User: The target is a DUF4144 family protein from an unclassified Pseudoalteromonas.

Target sequence: MAKKPYPRLLVLDQSIEFIDSEETFNDSLHGLDEATKRDTFYILEDGQCFDLAGNKVTTLGMAELTALVQQQLIAEGQCCVSKLQLQDVSQAFSLLSEWA

Starting antibody Fv, with heavy (HC) and light (LC) chains each numbered sequentially: VH: EVQLVESGAEVKKPGASVKVSCKASGYTYRVDIIHWVRQAPGQRLEWMGWIIVNIGDTKYSQKFQDRVTITRDTSASTAYMELSSLRSEDTAIYYCARNGSARDPDGKRPKGVQGAYWGQGTLVTVSS VL: QSALTQPASVSGSPGQSITISCTGTSSDIGYSNYVSWFQQHPGKAPKLMLYDVSKRPSGVSSRFSGSKSGNTASLTISGLQAEDEADYYCSSDTSSGLMVFGGGTKLTVL

The predicted pose of the binder on its target:
Amino acid sequence: MAKKPYPRLLVLDQSIEFIDSEETFNDSLHGLDEATKRDTFYILEDGQCFDLAGNKVTTLGMAELTALVQQQLIAEGQCCVSKLQLQDVSQAFSLLSEWA
Amino acid sequence: EVQLVESGAEVKKPGASVKVSCKASGYTYRVDIIHWVRQAPGQRLEWMGWIIVNIGDTKYSQKFQDRVTITRDTSASTAYMELSSLRSEDTAIYYCARNGSARDPDGKRPKGVQGAYWGQGTLVTVSS
Amino acid sequence: QSALTQPASVSGSPGQSITISCTGTSSDIGYSNYVSWFQQHPGKAPKLMLYDVSKRPSGVSSRFSGSKSGNTASLTISGLQAEDEADYYCSSDTSSGLMVFGGGTKLTVL
């Protein structure tokens, strides 16, 4: 039985990060101001989105998710991803996981 | 260490198809991209296409897009390039190349390195 | 997408420096931060010498350096050695998410 709360994707300050544990999740959120926390949300493997209080929020569209993933991969020096189009959320998890 | 091992040489008749495999081993950057590049005798390198192995997404050169198909089998750590409707001018060595990773001295995250690793090449000969 | 333009050949004597140019368009070299250079000895697969315009992979001599200005990238090899005799190819990504190679340059060390 897969753990439903992890892995998740953390969307913070227009960046997106793969999070595989509660410890890593809490570390990523440490020291953030309240304005940043209000705009922060996470995405579960089924695509549902939640704010930091655990309230369900509007699901991110594929175009928006694609843009976040592209921006992250470009920041990591990966060429050729400017035309990438995600077809589902599982592709975002696959591309952002720490290990292939 | 990263290694790419391609399938053996092939002799084909015009009009046939060929499928070259490229078995990858070792760690690479988390976005795993494999390119296919060919080189006819005495000629320049020609890029044919790439695949993002993680998700199966592909891009093809306009020259080859009607005849090339790049696929992968993640359970076998293998990418494939299939070229159909072969002609004598398709006689070439076909290489796979895999992106790698590097860290800048002051960088915290690894960066993608295009074309870091190459297979040994597969000679495909097309003759009547 | 047309091949990037490289001189067909260059030559130099041991100890000299040489420069190989790679000229494209605003859609490739002028667009890209991902210009690479490959060395190819006869009968062997290409070897990556520079990536991201000017960065050297581990194990590549500091005699190899790179730069880019406008639509032209350059590979400079200082202190030429006999083993540098090979074919050299540049590559770039394009604004369409494709890749393109240069026509190649044969370096002869005399």
């Amino acid at each position: 039985m897969a753990k439903k709360p992890y892995p998740r994707l953390l969307v913070l300050d227009q960046s997106i990060e793969f999070i595989d544990s509660e410890e890593t999740f809490n570390d990523s959120l440490h020291g953030l101001d309240e304005a940043t926390k209000r705009d922060t949300f996470y995405i579960l493997e089924d695509g549902q989105c939640f704010d930091l209080a655990g309230n369900k929020v509007t699901t991110l569209g594929m175009a928006e998710l694609t843009a976040l993933v592209q921006q992250q991969l470009i920041a990591e020096g990966q060429c050729c991803v400017s035309k990438l189009q995600l077809q589902d959320v599982s592709q975002a998890f696959s591309l952002l996981s720490e290990w292939a | 260490e990263v290694q790419l091992v391609e399938s053996g040489a092939e002799v084909k008749k015009p009009g046939a198809s060929v499928k070259v495999s490229c078995k990858a081993s070792g760690y690479t950057y988390r976005v795993d991209i494999i390119h296919w590049v060919r080189q006819a005798p005495g000629q320049r390198l020609e890029w044919m296409g790439w695949i993002i192995v993680n998700i199966g997404d592909t891009k093809y050169s306009q020259k080859f897009q009607d005849r090339v198909t790049i696929t992968r089998d993640t359970s076998a750590s293998t990418a494939y390039m299939e070229l159909s409707s072969l002609r004598s001018e398709d006689t070439a060595i076909y290489y796979c190349a895999r992106n790698g990773s590097a860290r800048d001295p002051d960088g915290k995250r690894p960066k993608g390195v295009q074309g870091a690793y190459w297979g040994q090449g597969t000679l495909v000969t097309v003759s009547s | 997408q047309s091949a990037l333009t490289q001189p067909a050949s260059v030559s130099g004597s041991p100890g000299q420096s040489i420069t190989i140019s790679c000229t494209g368009t605003s859609s490739d070299i002028g667009y890209s931060n991902y210009v690479s250079w490959f060395q190819q000895h006869p009968g062997k697969a290409p070897k990556l010498m520079l990536y991201d315009v000017s960065k050297r992979p581990s194990g590549v001599s500091s005699r190899f350096s790179g730069s880019k200005s406008g639509n032209t990238a350059s590979l400079t090899i200082s202190g030429l050695q006999a083993e540098d005799e090979a074919d050299y190819y540049c590559s770039s990504d394009t604004s369409s998410g494709l890749m393109v190679f240069g026509g190649g340059t044969k370096l002869t060390v005399l």

Reply: All structures and binding effects here are computed, not measured.

User: Does HC G112R strengthen binding to the target?

Reply: No, predicted binding gets much weaker. HC Gly112, in CDR-H3, makes a backbone-to-backbone hydrogen bond with the target's Glu76. The mutant cannot be placed reliably, perhaps because so close an approach leaves no room for arginine.

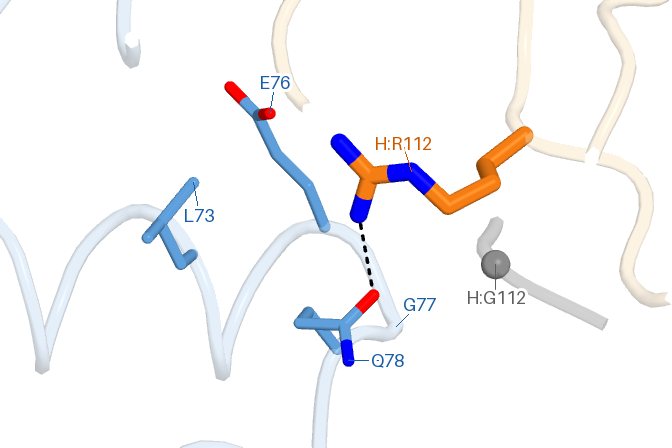
HC G112R near target Glu76 and Gly77, with the old side chain gray, the new one orange and target residues blue. Dashes in these pictures mark polar contacts in a single prediction; the text follows the consensus of the predictions, so the two can differ.

User: Does HC K111S favour binding or disfavour it?

Reply: It is predicted to disfavour it. HC Lys111 lies against target Glu76, and with serine the binding geometry becomes uncertain. Serine probably lacks the reach and positive charge that suit this acidic neighbour.

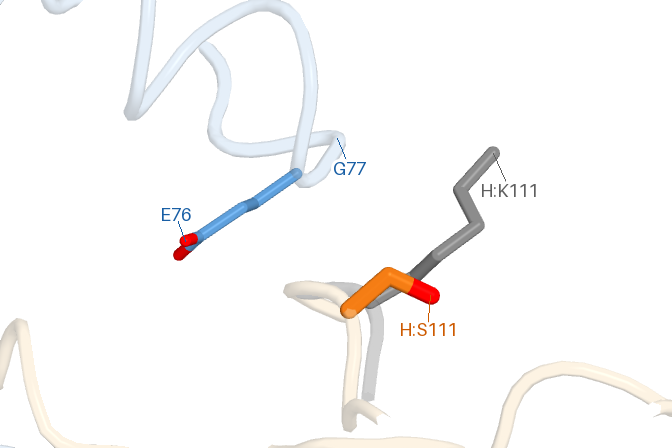
HC K111S beside target Glu76 and Gly77.

User: With HC N54E, would the complex be more or less stable?

Reply: Less stable, as modelled. HC Asn54, in CDR-H2, rests on target Leu95. Glutamate yields no dependable arrangement; a longer, charged side chain may fit poorly against leucine.

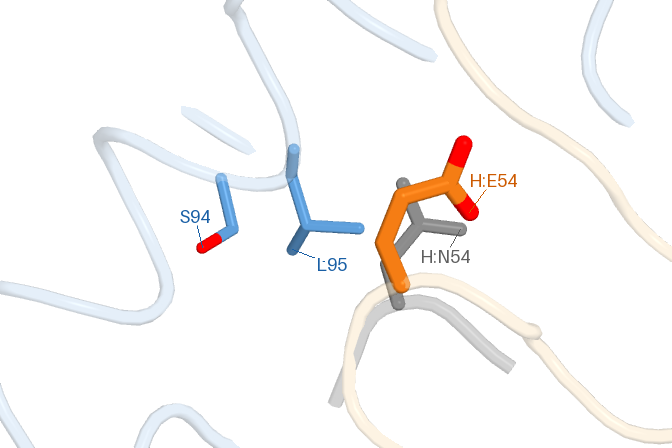
HC N54E near target Ser94 and Leu95.

User: Comment on whether HC Y29W with LC Y34E favours or disfavours binding.

Reply: The pair is predicted to do neither. HC Trp29 keeps tyrosine's contact with target Gln78 but loses its hydrogen bond to Glu76. LC Glu34 trades packing on target Gly77 and Cys79 for a hydrogen bond to the Cys80 backbone and a salt bridge with Lys83. The binder shifts, gaining CDR-H1 contacts and shedding CDR-H3 ones, so the changes seem to cancel.

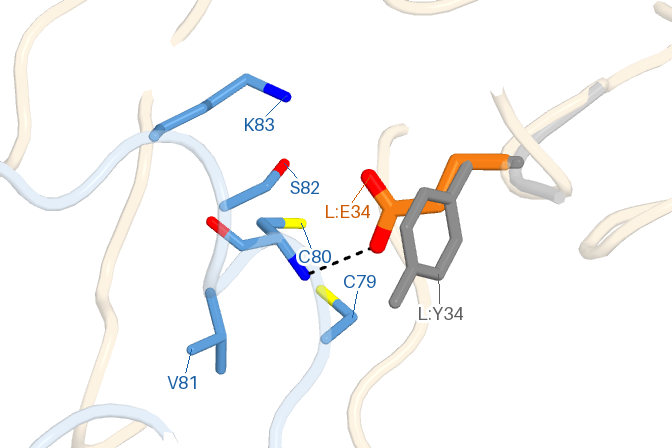
LC Y34E near target Cys80 and Lys83, with the old binder overlaid on the new pose.

User: Do HC R30H and HC I55L together make the binder stickier?

Reply: No, less sticky in the prediction. HC Arg30 forms a salt bridge with target Glu76 and a hydrogen bond to the Leu96 backbone, while HC Ile55 packs against target Gln91 and Leu95. The mutant has no trustworthy placement. Histidine is shorter and mostly neutral, and leucine branches differently; either could be responsible.

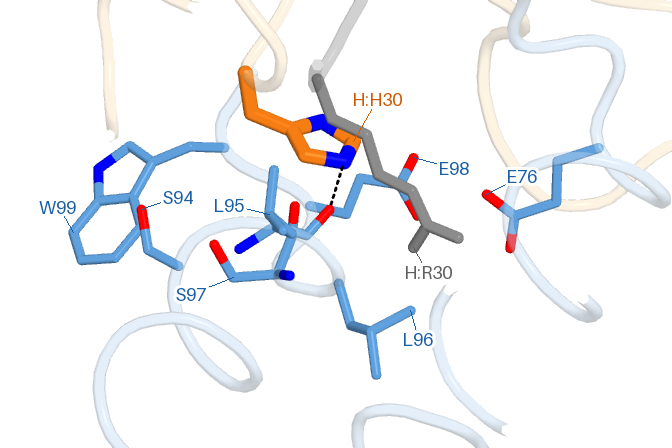
HC R30H near target Glu76 and Leu96.

User: Does HC Y29E with LC Y34F strengthen binding?

Reply: Yes, predicted binding strengthens, and this mutant becomes the running best. HC Glu29 gives up target Glu76 and Gln78 and only grazes Trp99. LC Phe34 keeps target Gly77 and Cys79 and adds Gln78, suggesting the ring needs no hydroxyl. HC Arg30 also moves its backbone hydrogen bonding from target Leu96 to Leu95 and Ser97. Neither mutation can be credited alone.

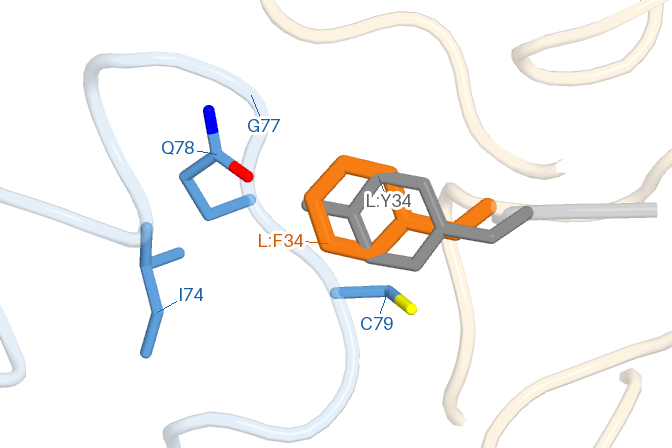
LC Y34F beside target Gly77, Gln78 and Cys79.

User: On that running best, does HC R30K favour binding or disfavour it?

Reply: Neither, the prediction suggests, so arginine stays. Lysine still touches target Ser97 and Trp99 but loses the Glu76 salt bridge and the backbone hydrogen bonds. New hydrogen bonds, from HC Asn54 to target Ser94 and from HC Arg109 to the target's Leu96 backbone, may compensate.

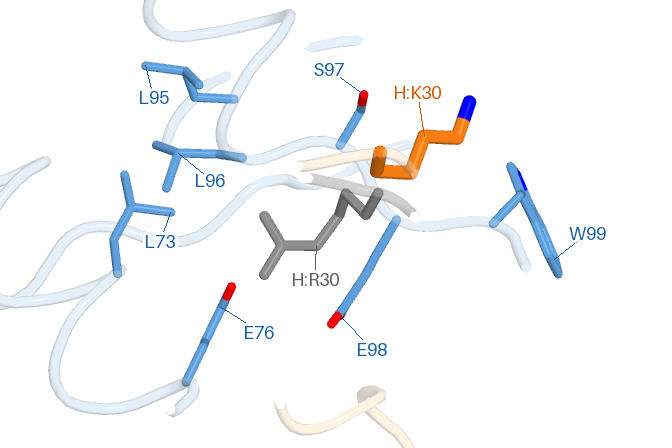
HC R30K near target Glu76, Ser97 and Trp99.

User: With HC R30T and LC Y31R, would the complex be more or less stable?

Reply: Far less stable, by computation. HC Arg30 spans target Glu76 and the tail from Leu95 to Trp99, and LC Tyr31 hydrogen-bonds to target Ser82. No convincing complex emerges for the mutant. Threonine lacks the length and charge of arginine or lysine, though the LC mutation may contribute too.

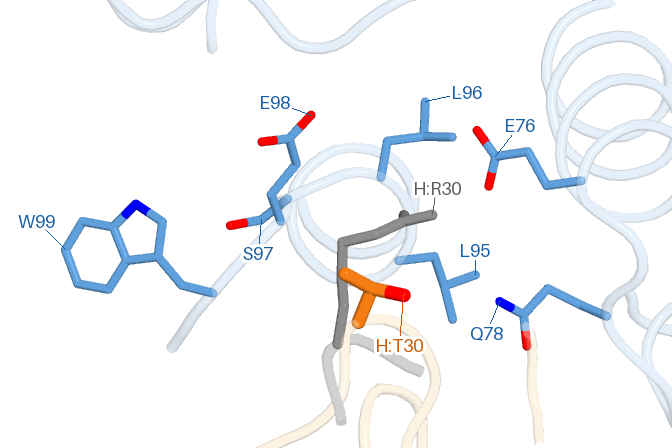
HC R30T near target Glu76 and Leu95 through Trp99.

User: Comment on whether HC I55Q with LC F34Q favours or disfavours binding.

Reply: It strongly disfavours predicted binding. HC Ile55 covers target Gln91 and Leu95, and LC Phe34 covers target Gly77 to Cys79. With both turned polar, the binder's position is unresolved. Lost hydrophobic packing is a plausible cause, at either site or both.

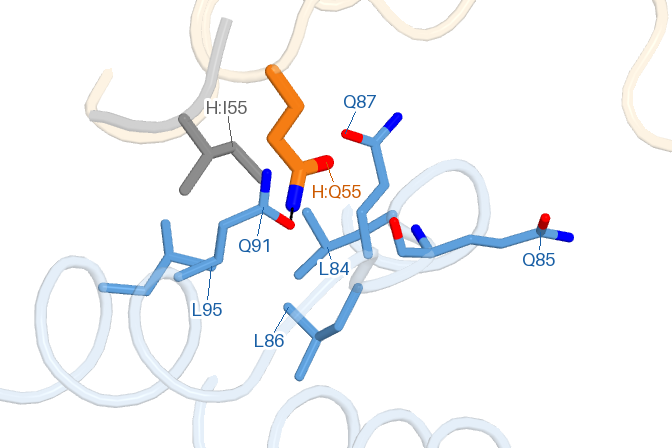
HC I55Q near target Gln91 and Leu95.

User: Does HC I34V make the binder stickier?

Reply: Yes, it is predicted to be stickier and is carried into the running best. Neither isoleucine nor valine at this CDR-H1 position keeps steady contact with the target, so contacts don't explain the gain. The smaller side chain might let the loop settle differently.

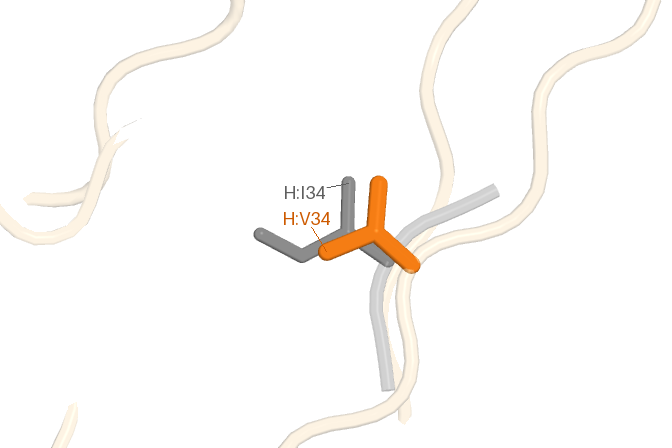
HC I34V, with no target residue close enough to draw.

User: Does HC I55G with HC D57L strengthen binding?

Reply: No, predicted binding gets weaker. HC Gly55 merely brushes target Gln91 and Ser94, losing isoleucine's packing on Leu95 and its backbone hydrogen bond to Gln91. HC Leu57 reaches target Leu84 and Gln91 but cannot make aspartate's hydrogen bond to the Gln85 backbone. The new packing apparently fails to repay these losses.

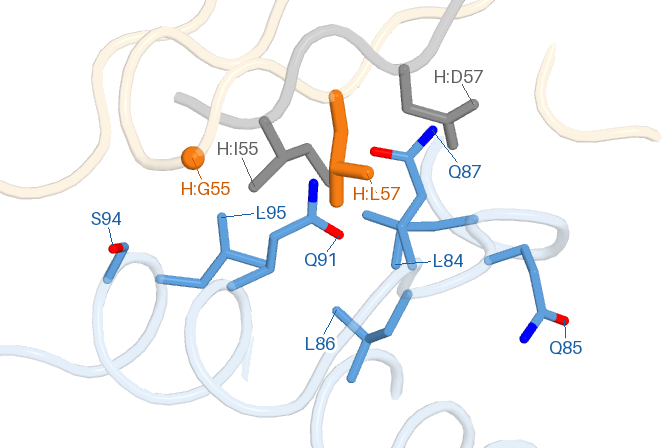
HC I55G and HC D57L near target Leu84, Gln85, Gln91 and Leu95.

User: Does HC N54H with HC K111R favour binding or disfavour it?

Reply: It disfavours it in the prediction. HC His54 leaves target Leu95 to hydrogen-bond with Ser94. HC Arg111 keeps lysine's hydrogen bond to the target's Ala75 backbone but lies on Gly77 instead of Glu76. Either departure could matter, and positive charge at HC 111 seems no guarantee.

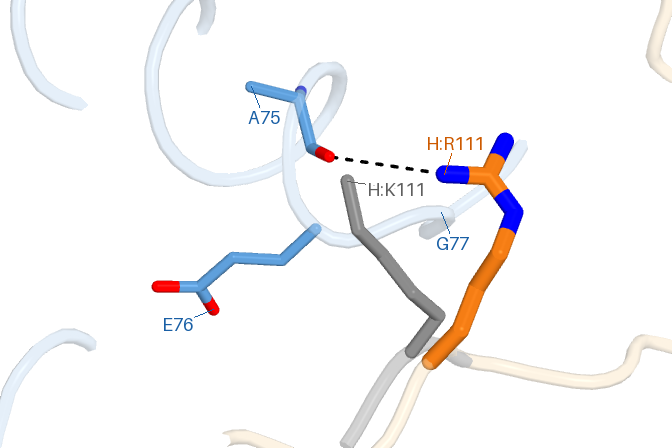
HC K111R beside target Ala75, Glu76 and Gly77.

User: With HC Q114F, would the complex be more or less stable?

Reply: More stable, as computed, making this the running best. HC Gln114, in CDR-H3, hydrogen-bonds to target Gln78 and the Gly77 backbone. Phenylalanine gives up those bonds and packs on target Cys79 and Cys80, whose fairly nonpolar side chains probably suit a ring. HC Asn99 also gains a hydrogen bond to the target's Cys79 backbone.

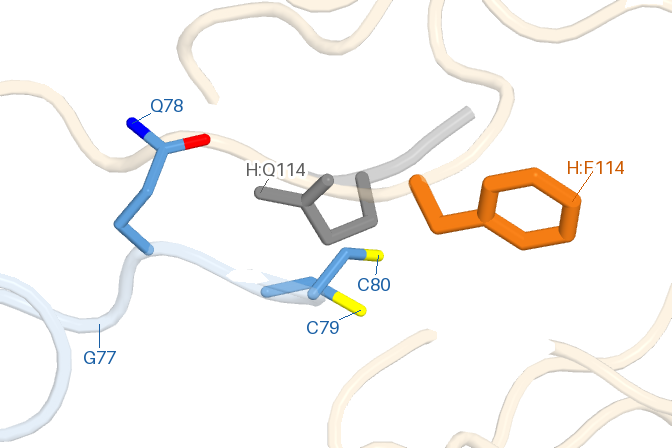
HC Q114F beside target Gly77 through Cys80.

User: Comment on whether LC G97D favours or disfavours binding.

Reply: It is predicted to disfavour binding heavily. LC Gly97, in CDR-L3, hardly meets the target, whereas aspartate touches target Cys80 through Lys83 and hydrogen-bonds to Ser82 and the Lys83 backbone. Meanwhile HC Asp57 loses target Gln85, and LC Phe34 loses target Ile74. Burying a charge or stiffening the loop may cost more than the added contacts return.

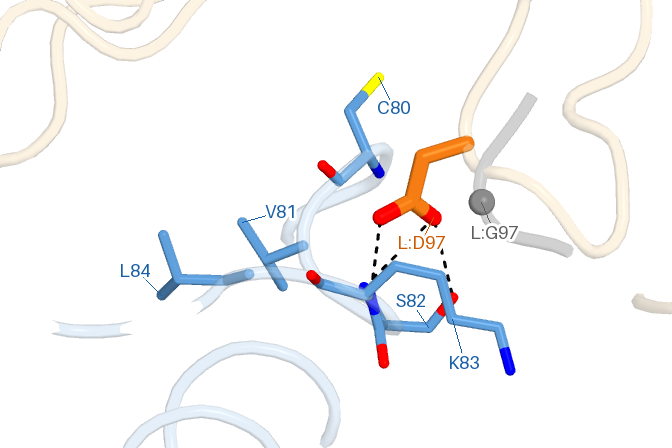
LC G97D near target Cys80 through Lys83.

User: Does LC Y31N make the binder stickier?

Reply: No, it is predicted to be about equally sticky, so tyrosine stays. LC Tyr31 now only skims target Ser82, and asparagine makes no lasting contact. LC Asp93 picks up target Cys79 and Cys80 while HC Ile33 loses target Gln78, apparently an even trade.

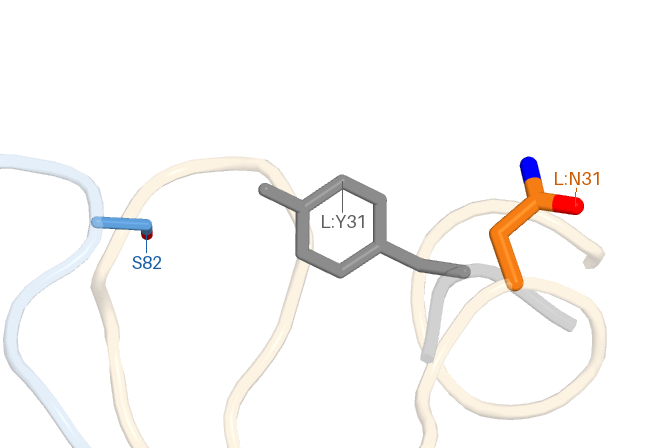
LC Y31N near target Ser82.

User: Which design is best overall, and what does this target want from a binder?

Reply: The best carries HC Y29E, HC I34V, HC Q114F and LC Y34F. It is predicted to bind far better than the starting design, with a confidently modelled interface.

Final sequence: VH: EVQLVESGAEVKKPGASVKVSCKASGYTERVDIVHWVRQAPGQRLEWMGWIIVNIGDTKYSQKFQDRVTITRDTSASTAYMELSSLRSEDTAIYYCARNGSARDPDGKRPKGVFGAYWGQGTLVTVSS VL: QSALTQPASVSGSPGQSITISCTGTSSDIGYSNFVSWFQQHPGKAPKLMLYDVSKRPSGVSSRFSGSKSGNTASLTISGLQAEDEADYYCSSDTSSGLMVFGGGTKLTVL

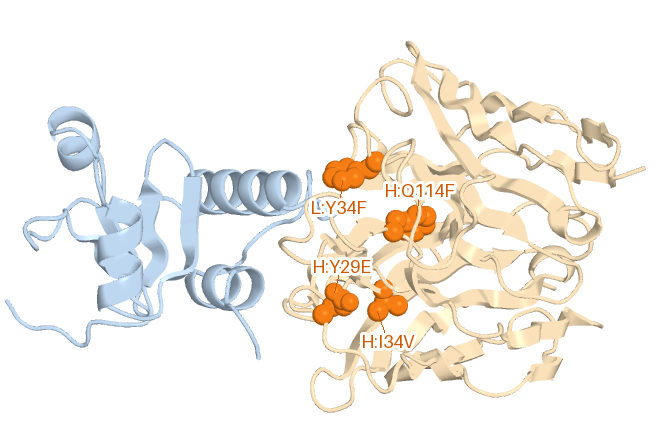
The whole final complex, with the target pale blue, the binder pale orange and the mutated side chains as orange spheres.

The predictions favour aromatic rings at LC 34 and HC 114 against the target's Gly77 to Cys80 loop, and glycine at HC 112, whose backbone now bonds to target Cys79. Around target Glu76, they favour lysine at HC 111 and a long, positive side chain at HC 30, where arginine and lysine do about equally well. Against target Gln91 and Leu95, they support keeping HC Asn54 and hydrophobic HC Ile55, with HC Asp57 bonding to the target's Gln85 backbone. Away from the contacts, valine is preferred to isoleucine at HC 34.

They argue against arginine at HC 112, aspartate at LC 97, serine at HC 111 and glutamate at HC 54. Replacing HC Ile55 or shortening HC 30 to histidine or threonine also looks risky, though the evidence comes only from paired mutations. Extra contacts alone do not ensure better predicted binding.